# Side-chain edits in a minibinder against a LysR-family regulator

The target is a LysR-family transcriptional regulator from Enterobacterales.

Target sequence: MSKDKAITLESLRVMDAIDRRGSFAAAADELNRVPSALSYTMQKLEEDLDVVLFDRSGHRTKFTNVGRMLLERGRILLEAADKLTSDAEALARGLGATYYDCV

Starting minibinder sequence: SPEEVYSQFDDLKNGYLSGAQEVLEEILREDDEAKGYAEEEIEKRIQEGLEELERDFNELHDNFMIKLKAKFRELEEAAAANN

A model of the two together, with the target as the first chain:
Amino acid sequence: MSKDKAITLESLRVMDAIDRRGSFAAAADELNRVPSALSYTMQKLEEDLDVVLFDRSGHRTKFTNVGRMLLERGRILLEAADKLTSDAEALARGLGATYYDCV
Amino acid sequence: SPEEVYSQFDDLKNGYLSGAQEVLEEILREDDEAKGYAEEEIEKRIQEGLEELERDFNELHDNFMIKLKAKFRELEEAAAANN
């Protein structure tokens, strides 16, 4: 399976981090990656979707209108993944507590 | 039982994945229709995207399944040590 497919949880995580942190460099620090890796991921996403997600004309990193809409909708996908992880962790914690209580 | 817990986790994954796939299909179709792609190409690109998202969720599931199995092993070993 190609890792070059446009919308992945990874690519949405990158978009989300850039929005929250305000720059590629700050987002890269949060994600423990180098800025060039984030730039590559975003360029690949733009190529695969055939859209422009970032307005690079100004001093600050800024999403285009399309980029903002993709991020807003993409956060729903991220939320689903986060809920799965959270519920799984709660299930694992409940196993420990239930086991001790039954003894 | 471990089997009941594994089944509950699988159900959680399938439920969240199904909901996420519905959203992803909407995103991809809206974008590709606006670009004027032929319906056959749109369906192909959607299917590829849905498969990749399923792969992402299965990876999360598989990684956490390892943790669940290790947790049950720890609980069994602790019970045996108390005997």
């Amino acid at each position: 399976m190609s890792k070059d497919k446009a919308i992945t949880l990874e690519s949405l995580r990158v978009m989300d981090a850039i929005d929250r942190r305000g720059s590629f460099a700050a987002a890269a620090d949060e994600l423990n990656r180098v800025p060039s890796a984030l730039s590559y991921t975003m360029q690949k996403l733009e190529e695969d979707l055939d859209v422009v997600l970032f307005d690079r004309s100004g001093h600050r990193t800024k999403f285009t209108n399309v980029g903002r809409m993709l991020l807003e909708r993409g956060r729903i996908l991220l939320e689903a993944a986060d809920k799965l992880t959270s519920d799984a962790e709660a299930l694992a914690r409940g196993l420990g507590a239930t086991y001790y209580d039954c003894v | 039982s471990p089997e009941e817990v594994y089944s509950q986790f699988d159900d959680l994954k399938n439920g969240y994945l199904s909901g996420a796939q519905e959203v992803l299909e909407e995103i991809l179709r809206e974008d590709d229709e606006a670009k004027g792609y032929a319906e056959e190409e749109i369906e192909k690109r959607i299917q590829e995207g849905l498969e990749e998202l399923e792969r992402d969720f299965n990876e999360l599931h598989d990684n956490f399944m390892i943790k669940l199995k290790a947790k049950f092993r720890e609980l069994e070993e602790a019970a045996a040590a108390n005997n």

Every structure and every effect on binding described here is predicted by computation, not measured.

## Round 1: R55M

R55M, in the binder's second helix, is predicted to be neutral. Neither arginine nor methionine keeps a steady contact with the target, which probably explains the tolerance, although binder Glu52 loses its contact with target Thr8. The starting design remains the current lead.

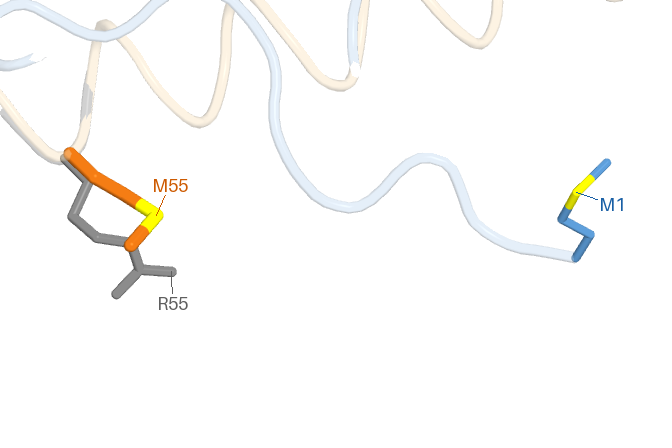
R55M and target Met1, with the old side chain in gray, the new one in orange and the target in blue. Here and below, any dashes link polar atoms that lie close in one sampled model; only those that persist from model to model count as bonds in the text.

## Round 2: Y16T

With Y16T, computed binding goes down sharply. In the current lead, Tyr16 extends from the first helix across target Ala80, Lys83, Leu84 and Asp87, and hydrogen-bonds to Asp87. The variant cannot be placed reliably on the target, but threonine is presumably too short to cover this surface.

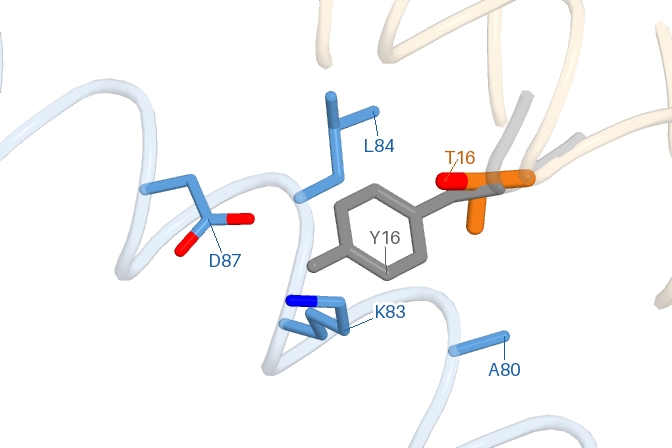
Y16T with target Ala80, Lys83, Leu84 and Asp87.

## Round 3: L75I

L75I leaves computed binding essentially unchanged and is not kept. Binder Leu75, late in the second helix, rests against target Tyr99, whereas isoleucine only grazes target Leu95 and Gly96. The leucine's contact with Tyr99 therefore seems to contribute little.

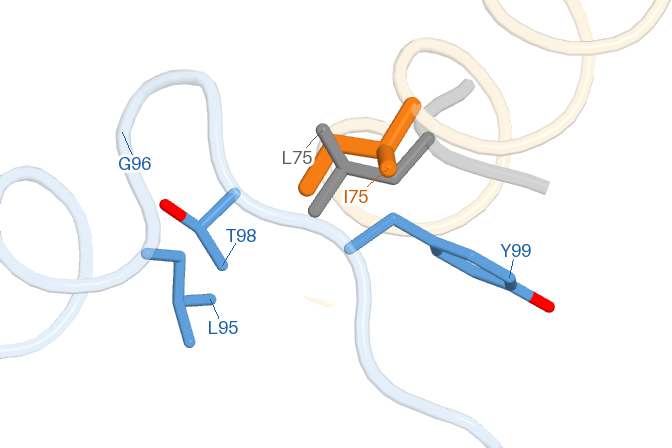
L75I with target Leu95, Gly96, Thr98 and Tyr99.

## Round 4: L53F

L53F is predicted to destabilize the complex severely. Leu53, in the binder's second helix, fits against target Leu9 and Leu77, and with phenylalanine there is no dependable model of the complex. Both side chains are hydrophobic, so the likely difficulty is accommodating a larger, rigid ring.

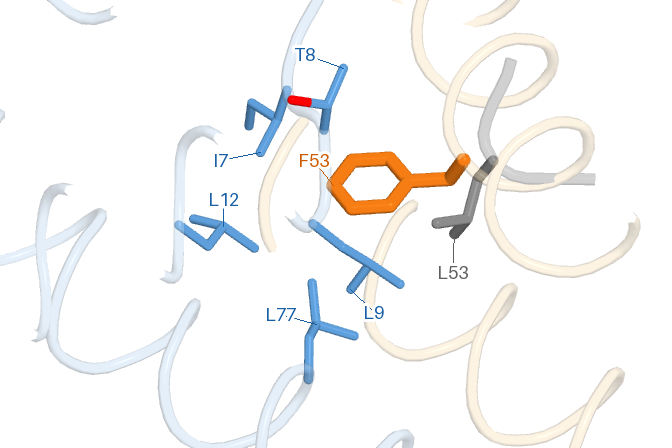
L53F with target Ile7, Thr8, Leu9, Leu12 and Leu77.

## Round 5: L60A

L60A is predicted to be strongly deleterious. Binder Leu60 reaches from the second helix to target Ala81, and the variant's position on the target is uncertain. Because Ala81 is so small, the binder may have to supply the bulk here, and two facing alanines would leave a gap.

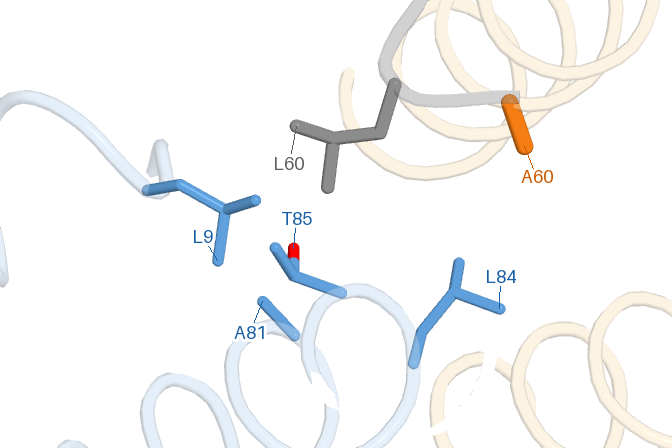
L60A, laid onto the earlier design's pose, with target Leu9, Ala81, Leu84 and Thr85.

## Round 6: F9I

With F9I, computed binding goes up sharply. Phe9, in the binder's first helix, touches target Leu84 and Ala88, while isoleucine lies against Ala88 and Leu91. Binder Pro2, Leu12 and Glu76 gain contacts with target Leu95, Leu91 and Tyr99, respectively, although binder Phe57 loses target Leu84. The smaller, branched side chain may let the binder settle more closely along this target helix. The F9I variant becomes the current lead.

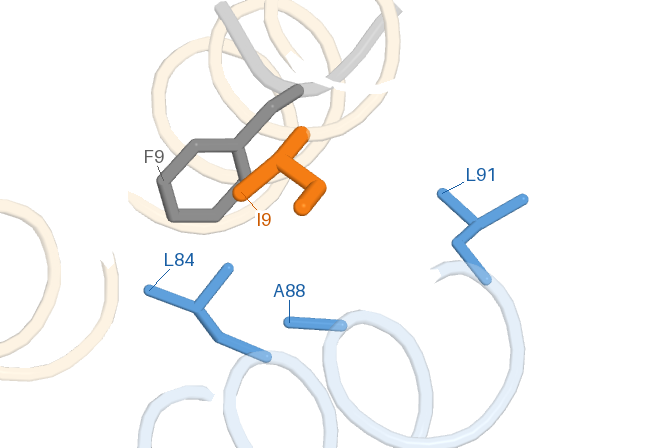
F9I with target Leu84, Ala88 and Leu91.

## Round 7: D56M

D56M is predicted to destabilize the complex greatly. Asp56, in the binder's second helix, lies against target Leu9 and hydrogen-bonds to its backbone. The variant yields no trustworthy bound structure. Methionine cannot match a carboxylate as an acceptor for a backbone amide, so losing that bond is a plausible cause.

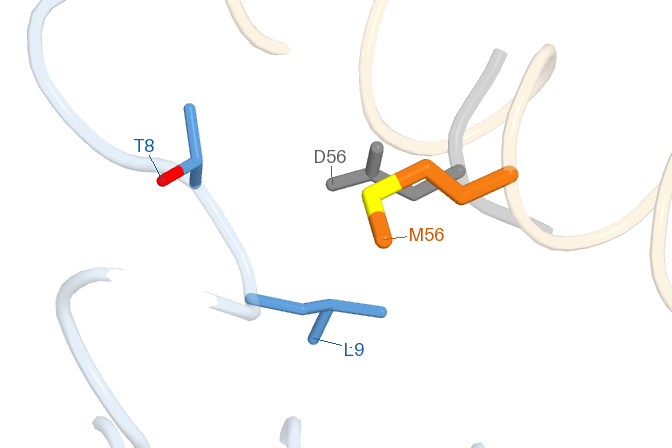
D56M with target Thr8 and Leu9.

## Round 8: I9Y

I9Y is predicted to be highly deleterious, and Ile9 stays. Tyrosine contacts target Leu84 and Ala88, as phenylalanine did, and gives up Leu91. The contacts that binder Pro2, Leu12 and Glu76 gained in round 6 disappear, and new ones from the second helix do not appear to compensate. The shared pattern suggests that an aromatic ring here forces a less favorable fit.

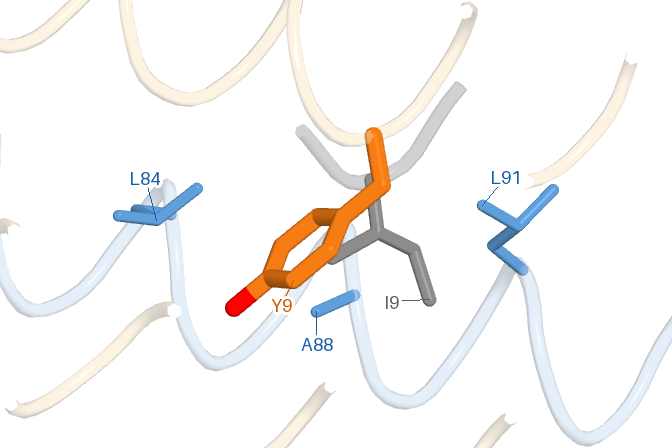
I9Y with target Leu84, Ala88 and Leu91.

## Round 9: L53R

Computed binding goes down steeply with L53R. No reliable placement emerges for the variant, but arginine would bring a long, charged side chain to where binder Leu53 meets target Leu9 and Leu77. Together with round 4, this points to a site that needs both nonpolar character and modest size.

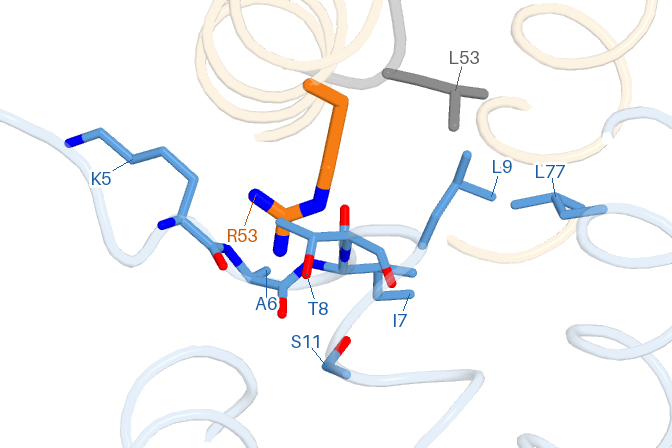
L53R, laid onto the earlier design's pose, with target residues including Ile7, Thr8, Leu9 and Leu77.

## Round 10: D32Y

D32Y is predicted to be beneficial. Asp32, late in the binder's first helix, has no lasting target contact, whereas tyrosine brushes target Asp48 and Leu49. Binder Glu48 gains a salt bridge to target Lys5, while binder Arg45 approaches that like-charged lysine and loses its hydrogen bond to the target Asp48 backbone. These mixed changes give no clear explanation, though removing a negative charge near target Asp48 may help. The current lead is now F9I/D32Y.

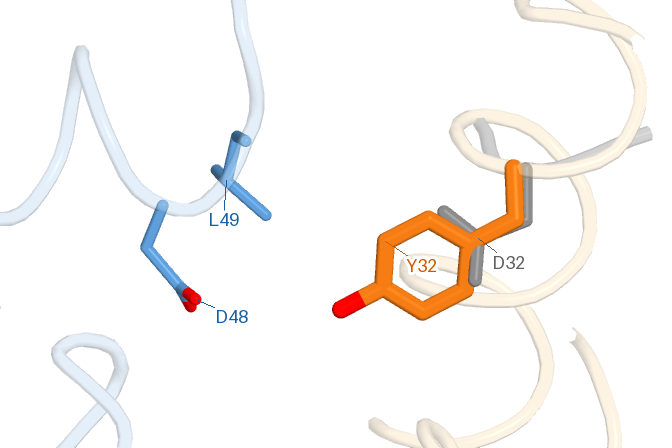
D32Y with target Asp48 and Leu49.

## Round 11: K71H

K71H has a neutral predicted effect and is not carried forward. Lys71, in the binder's second helix, only skims target Tyr100, and histidine makes no persistent contact, so the position appears peripheral. The salt bridge from binder Glu48 to target Lys5 is lost, as is the close approach of binder Arg45 to that lysine.

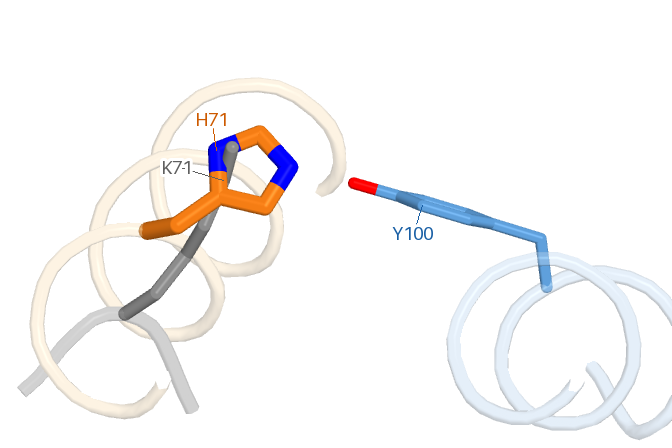
K71H with target Tyr100.

## Round 12: Y16R

With Y16R, computed binding goes down, and the binder keeps Tyr16. Arginine still lies along target Lys83 and Leu84 and forms a salt bridge with Asp87. However, it loses Ala80 and puts a positive charge beside Lys83. The salt bridge apparently does not repay the repulsion and the loss of the ring.

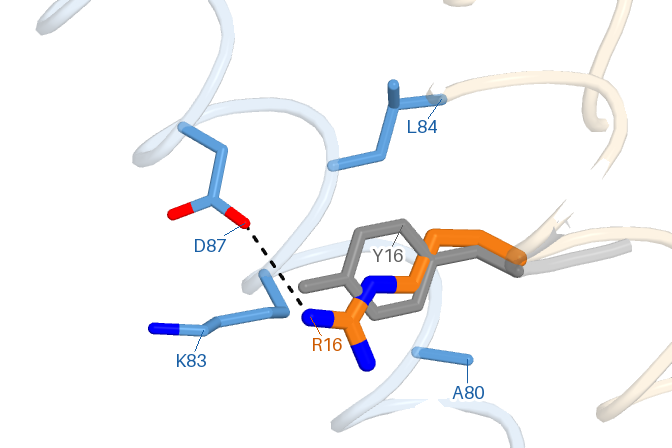
Y16R with target Ala80, Lys83, Leu84 and Asp87.

## Round 13: L28F

L28F is predicted to destabilize the complex severely. Leu28, in the binder's first helix, lightly touches target Ile7 and Leu49. Phenylalanine engages Ile7 more fully, but binder Leu24 loses its own contact with that residue, and binder Lys35 no longer rests against target Asp50. The ring may be gaining its contact by displacing its neighbors.

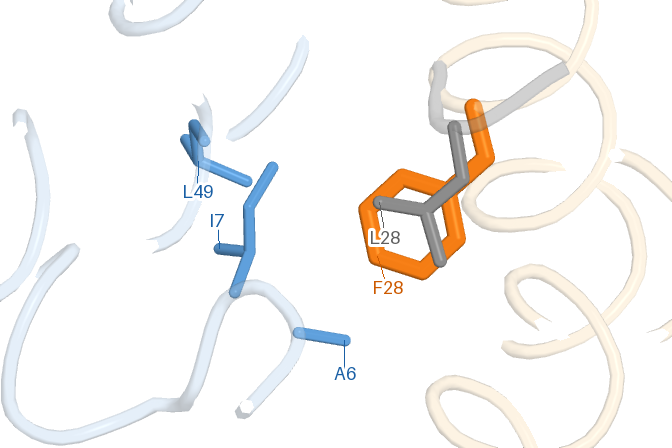
L28F with target Ala6, Ile7 and Leu49.

## Round 14: D56P

D56P is predicted to be strongly deleterious, and the variant's binding mode is unresolved. Like methionine, proline lacks the carboxylate with which binder Asp56 hydrogen-bonds to the backbone of target Leu9, supporting the inference that this bond matters. Proline may also distort the second helix.

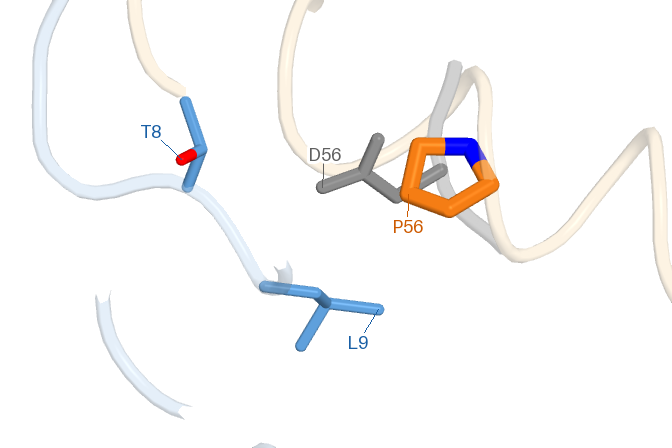
D56P with target Thr8 and Leu9.

## Round 15: D31I

D31I is predicted to stabilize the complex. Asp31, in the binder's first helix, sits against target Leu49, while isoleucine meets target Met69. Binder Ile27 also reaches Met69, binder Tyr32 settles onto Leu49, and binder Lys35 gains a salt bridge with target Asp50, although the one to target Lys5 is lost. A nonpolar side chain probably suits this hydrophobic patch better than a carboxylate does. F9I/D31I/D32Y becomes the current lead.

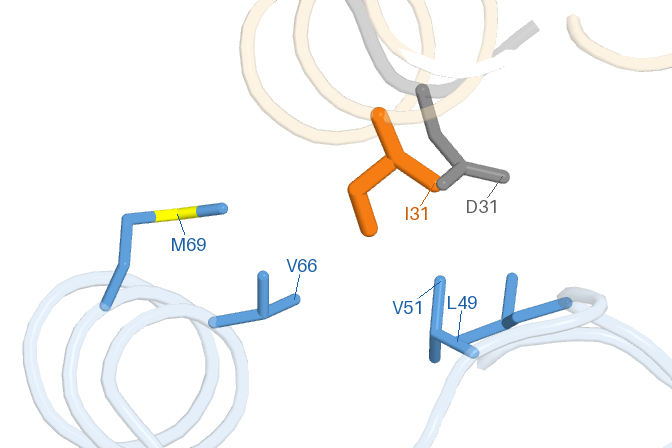
D31I with target Leu49, Val51, Val66 and Met69.

## Round 16: V5I

With V5I, computed binding holds level, so Val5 stays. Early in the binder's first helix, either side chain contacts target Leu91 and Leu95. The site seems to have room for the extra carbon without rewarding it.

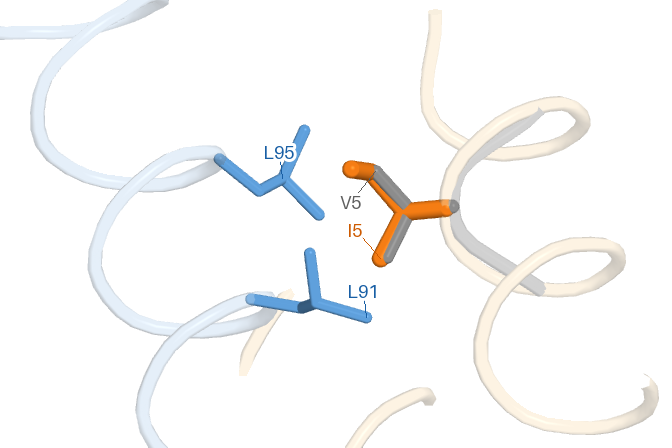
V5I with target Leu91 and Leu95.

## Round 17: E26I

E26I is predicted to be neutral and is not kept. Glu26, in the binder's first helix, forms a salt bridge with target Arg73, which isoleucine scarcely reaches. The bridge may be dispensable because binder Glu30 pairs with the same arginine.

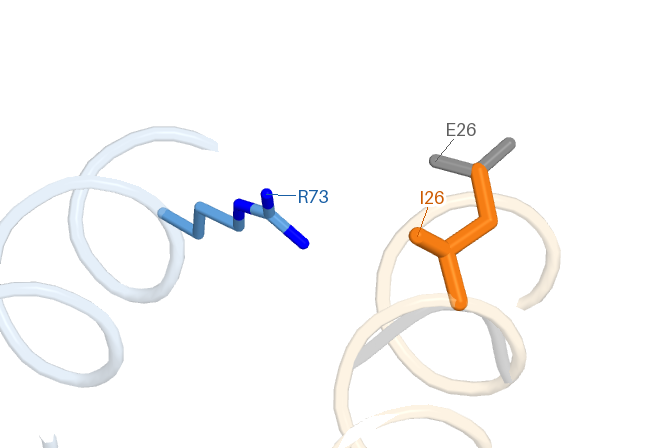
E26I with target Arg73.

## Round 18: Y16F

Y16F leaves computed binding about the same, and the current lead stands. Phenylalanine preserves the contacts with target Ala80, Lys83 and Leu84 but cannot hydrogen-bond to Asp87. Set beside the threonine and arginine variants, this suggests that the ring of binder Tyr16 matters more than its hydroxyl.

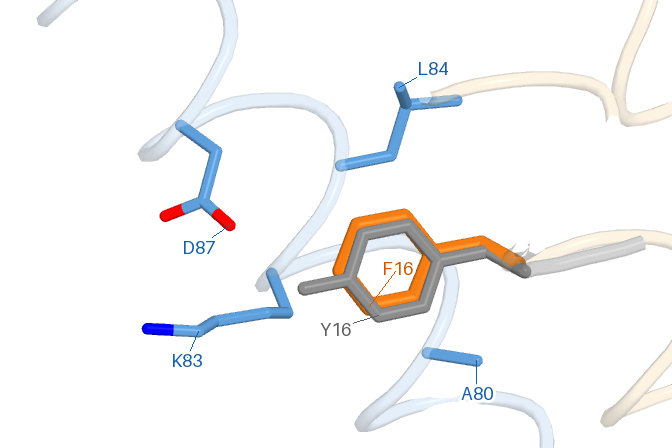
Y16F with target Ala80, Lys83, Leu84 and Asp87.

## Round 19: R45Y

R45Y is predicted neither to stabilize nor to destabilize the complex, and is not adopted. Arg45, in the binder's second helix, grazes target Asp48, whereas tyrosine leans on target Lys5. Binder Tyr32 trades its contact with target Leu49 for a hydrogen bond to the Lys5 backbone, and binder Tyr37 loses its bond to target Asp50. The gains and losses may cancel.

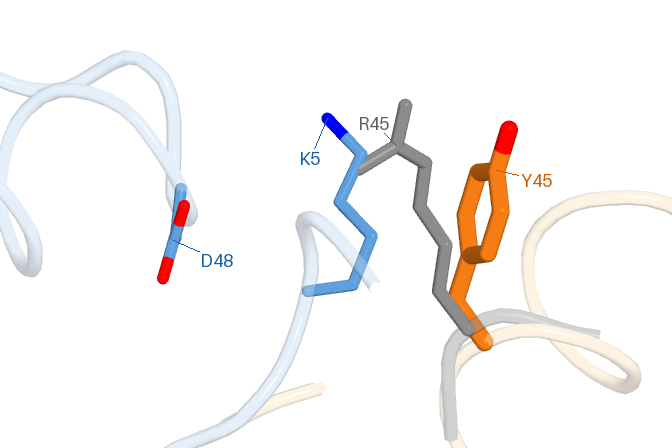
R45Y with target Lys5 and Asp48.

## The final design and what the target favors

The best design overall is F9I/D31I/D32Y. Its predicted binding is far better than that of the starting design, and its interface is modelled with confidence.

Final sequence: SPEEVYSQIDDLKNGYLSGAQEVLEEILREIYEAKGYAEEEIEKRIQEGLEELERDFNELHDNFMIKLKAKFRELEEAAAANN

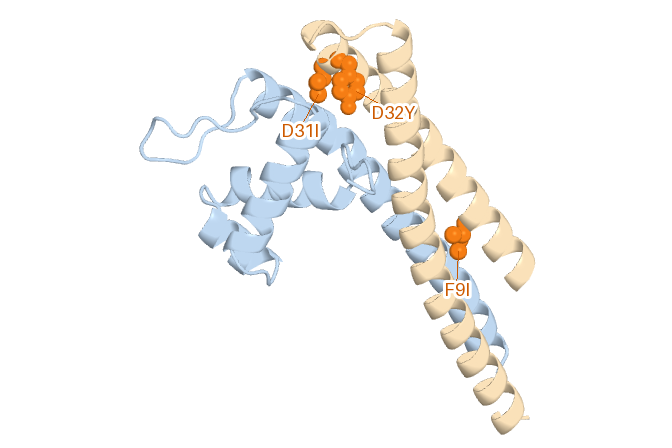
The final complex, with the target in pale blue, the binder in pale orange and the side chains changed by F9I/D31I/D32Y as orange spheres.

The predictions favor a largely hydrophobic binder face, formed by two helices and closely fitted in size to the target. At its center, binder Leu53 meets target Leu9 and Leu77, and binder Leu60 covers target Ala81. Leucine is preferred to phenylalanine or arginine at 53, and to alanine at 60. Binder position 16 calls for an aromatic ring, tyrosine or phenylalanine, over target Ala80, Lys83 and Leu84. Rings are best avoided at binder position 9, where isoleucine suits target Ala88, and at 28, where leucine is favored beside target Ile7.

Toward the end of the first helix, the predictions favor binder Ile31 and Tyr32 over aspartates, facing target Met69 and Leu49. The polar residue most worth preserving appears to be binder Asp56, with its hydrogen bond to the target Leu9 backbone. By contrast, the binder's Tyr16 hydroxyl and Glu26 salt bridge can each be removed at little predicted cost, and binder positions 5, 45, 55, 71 and 75 tolerate the substitutions tried.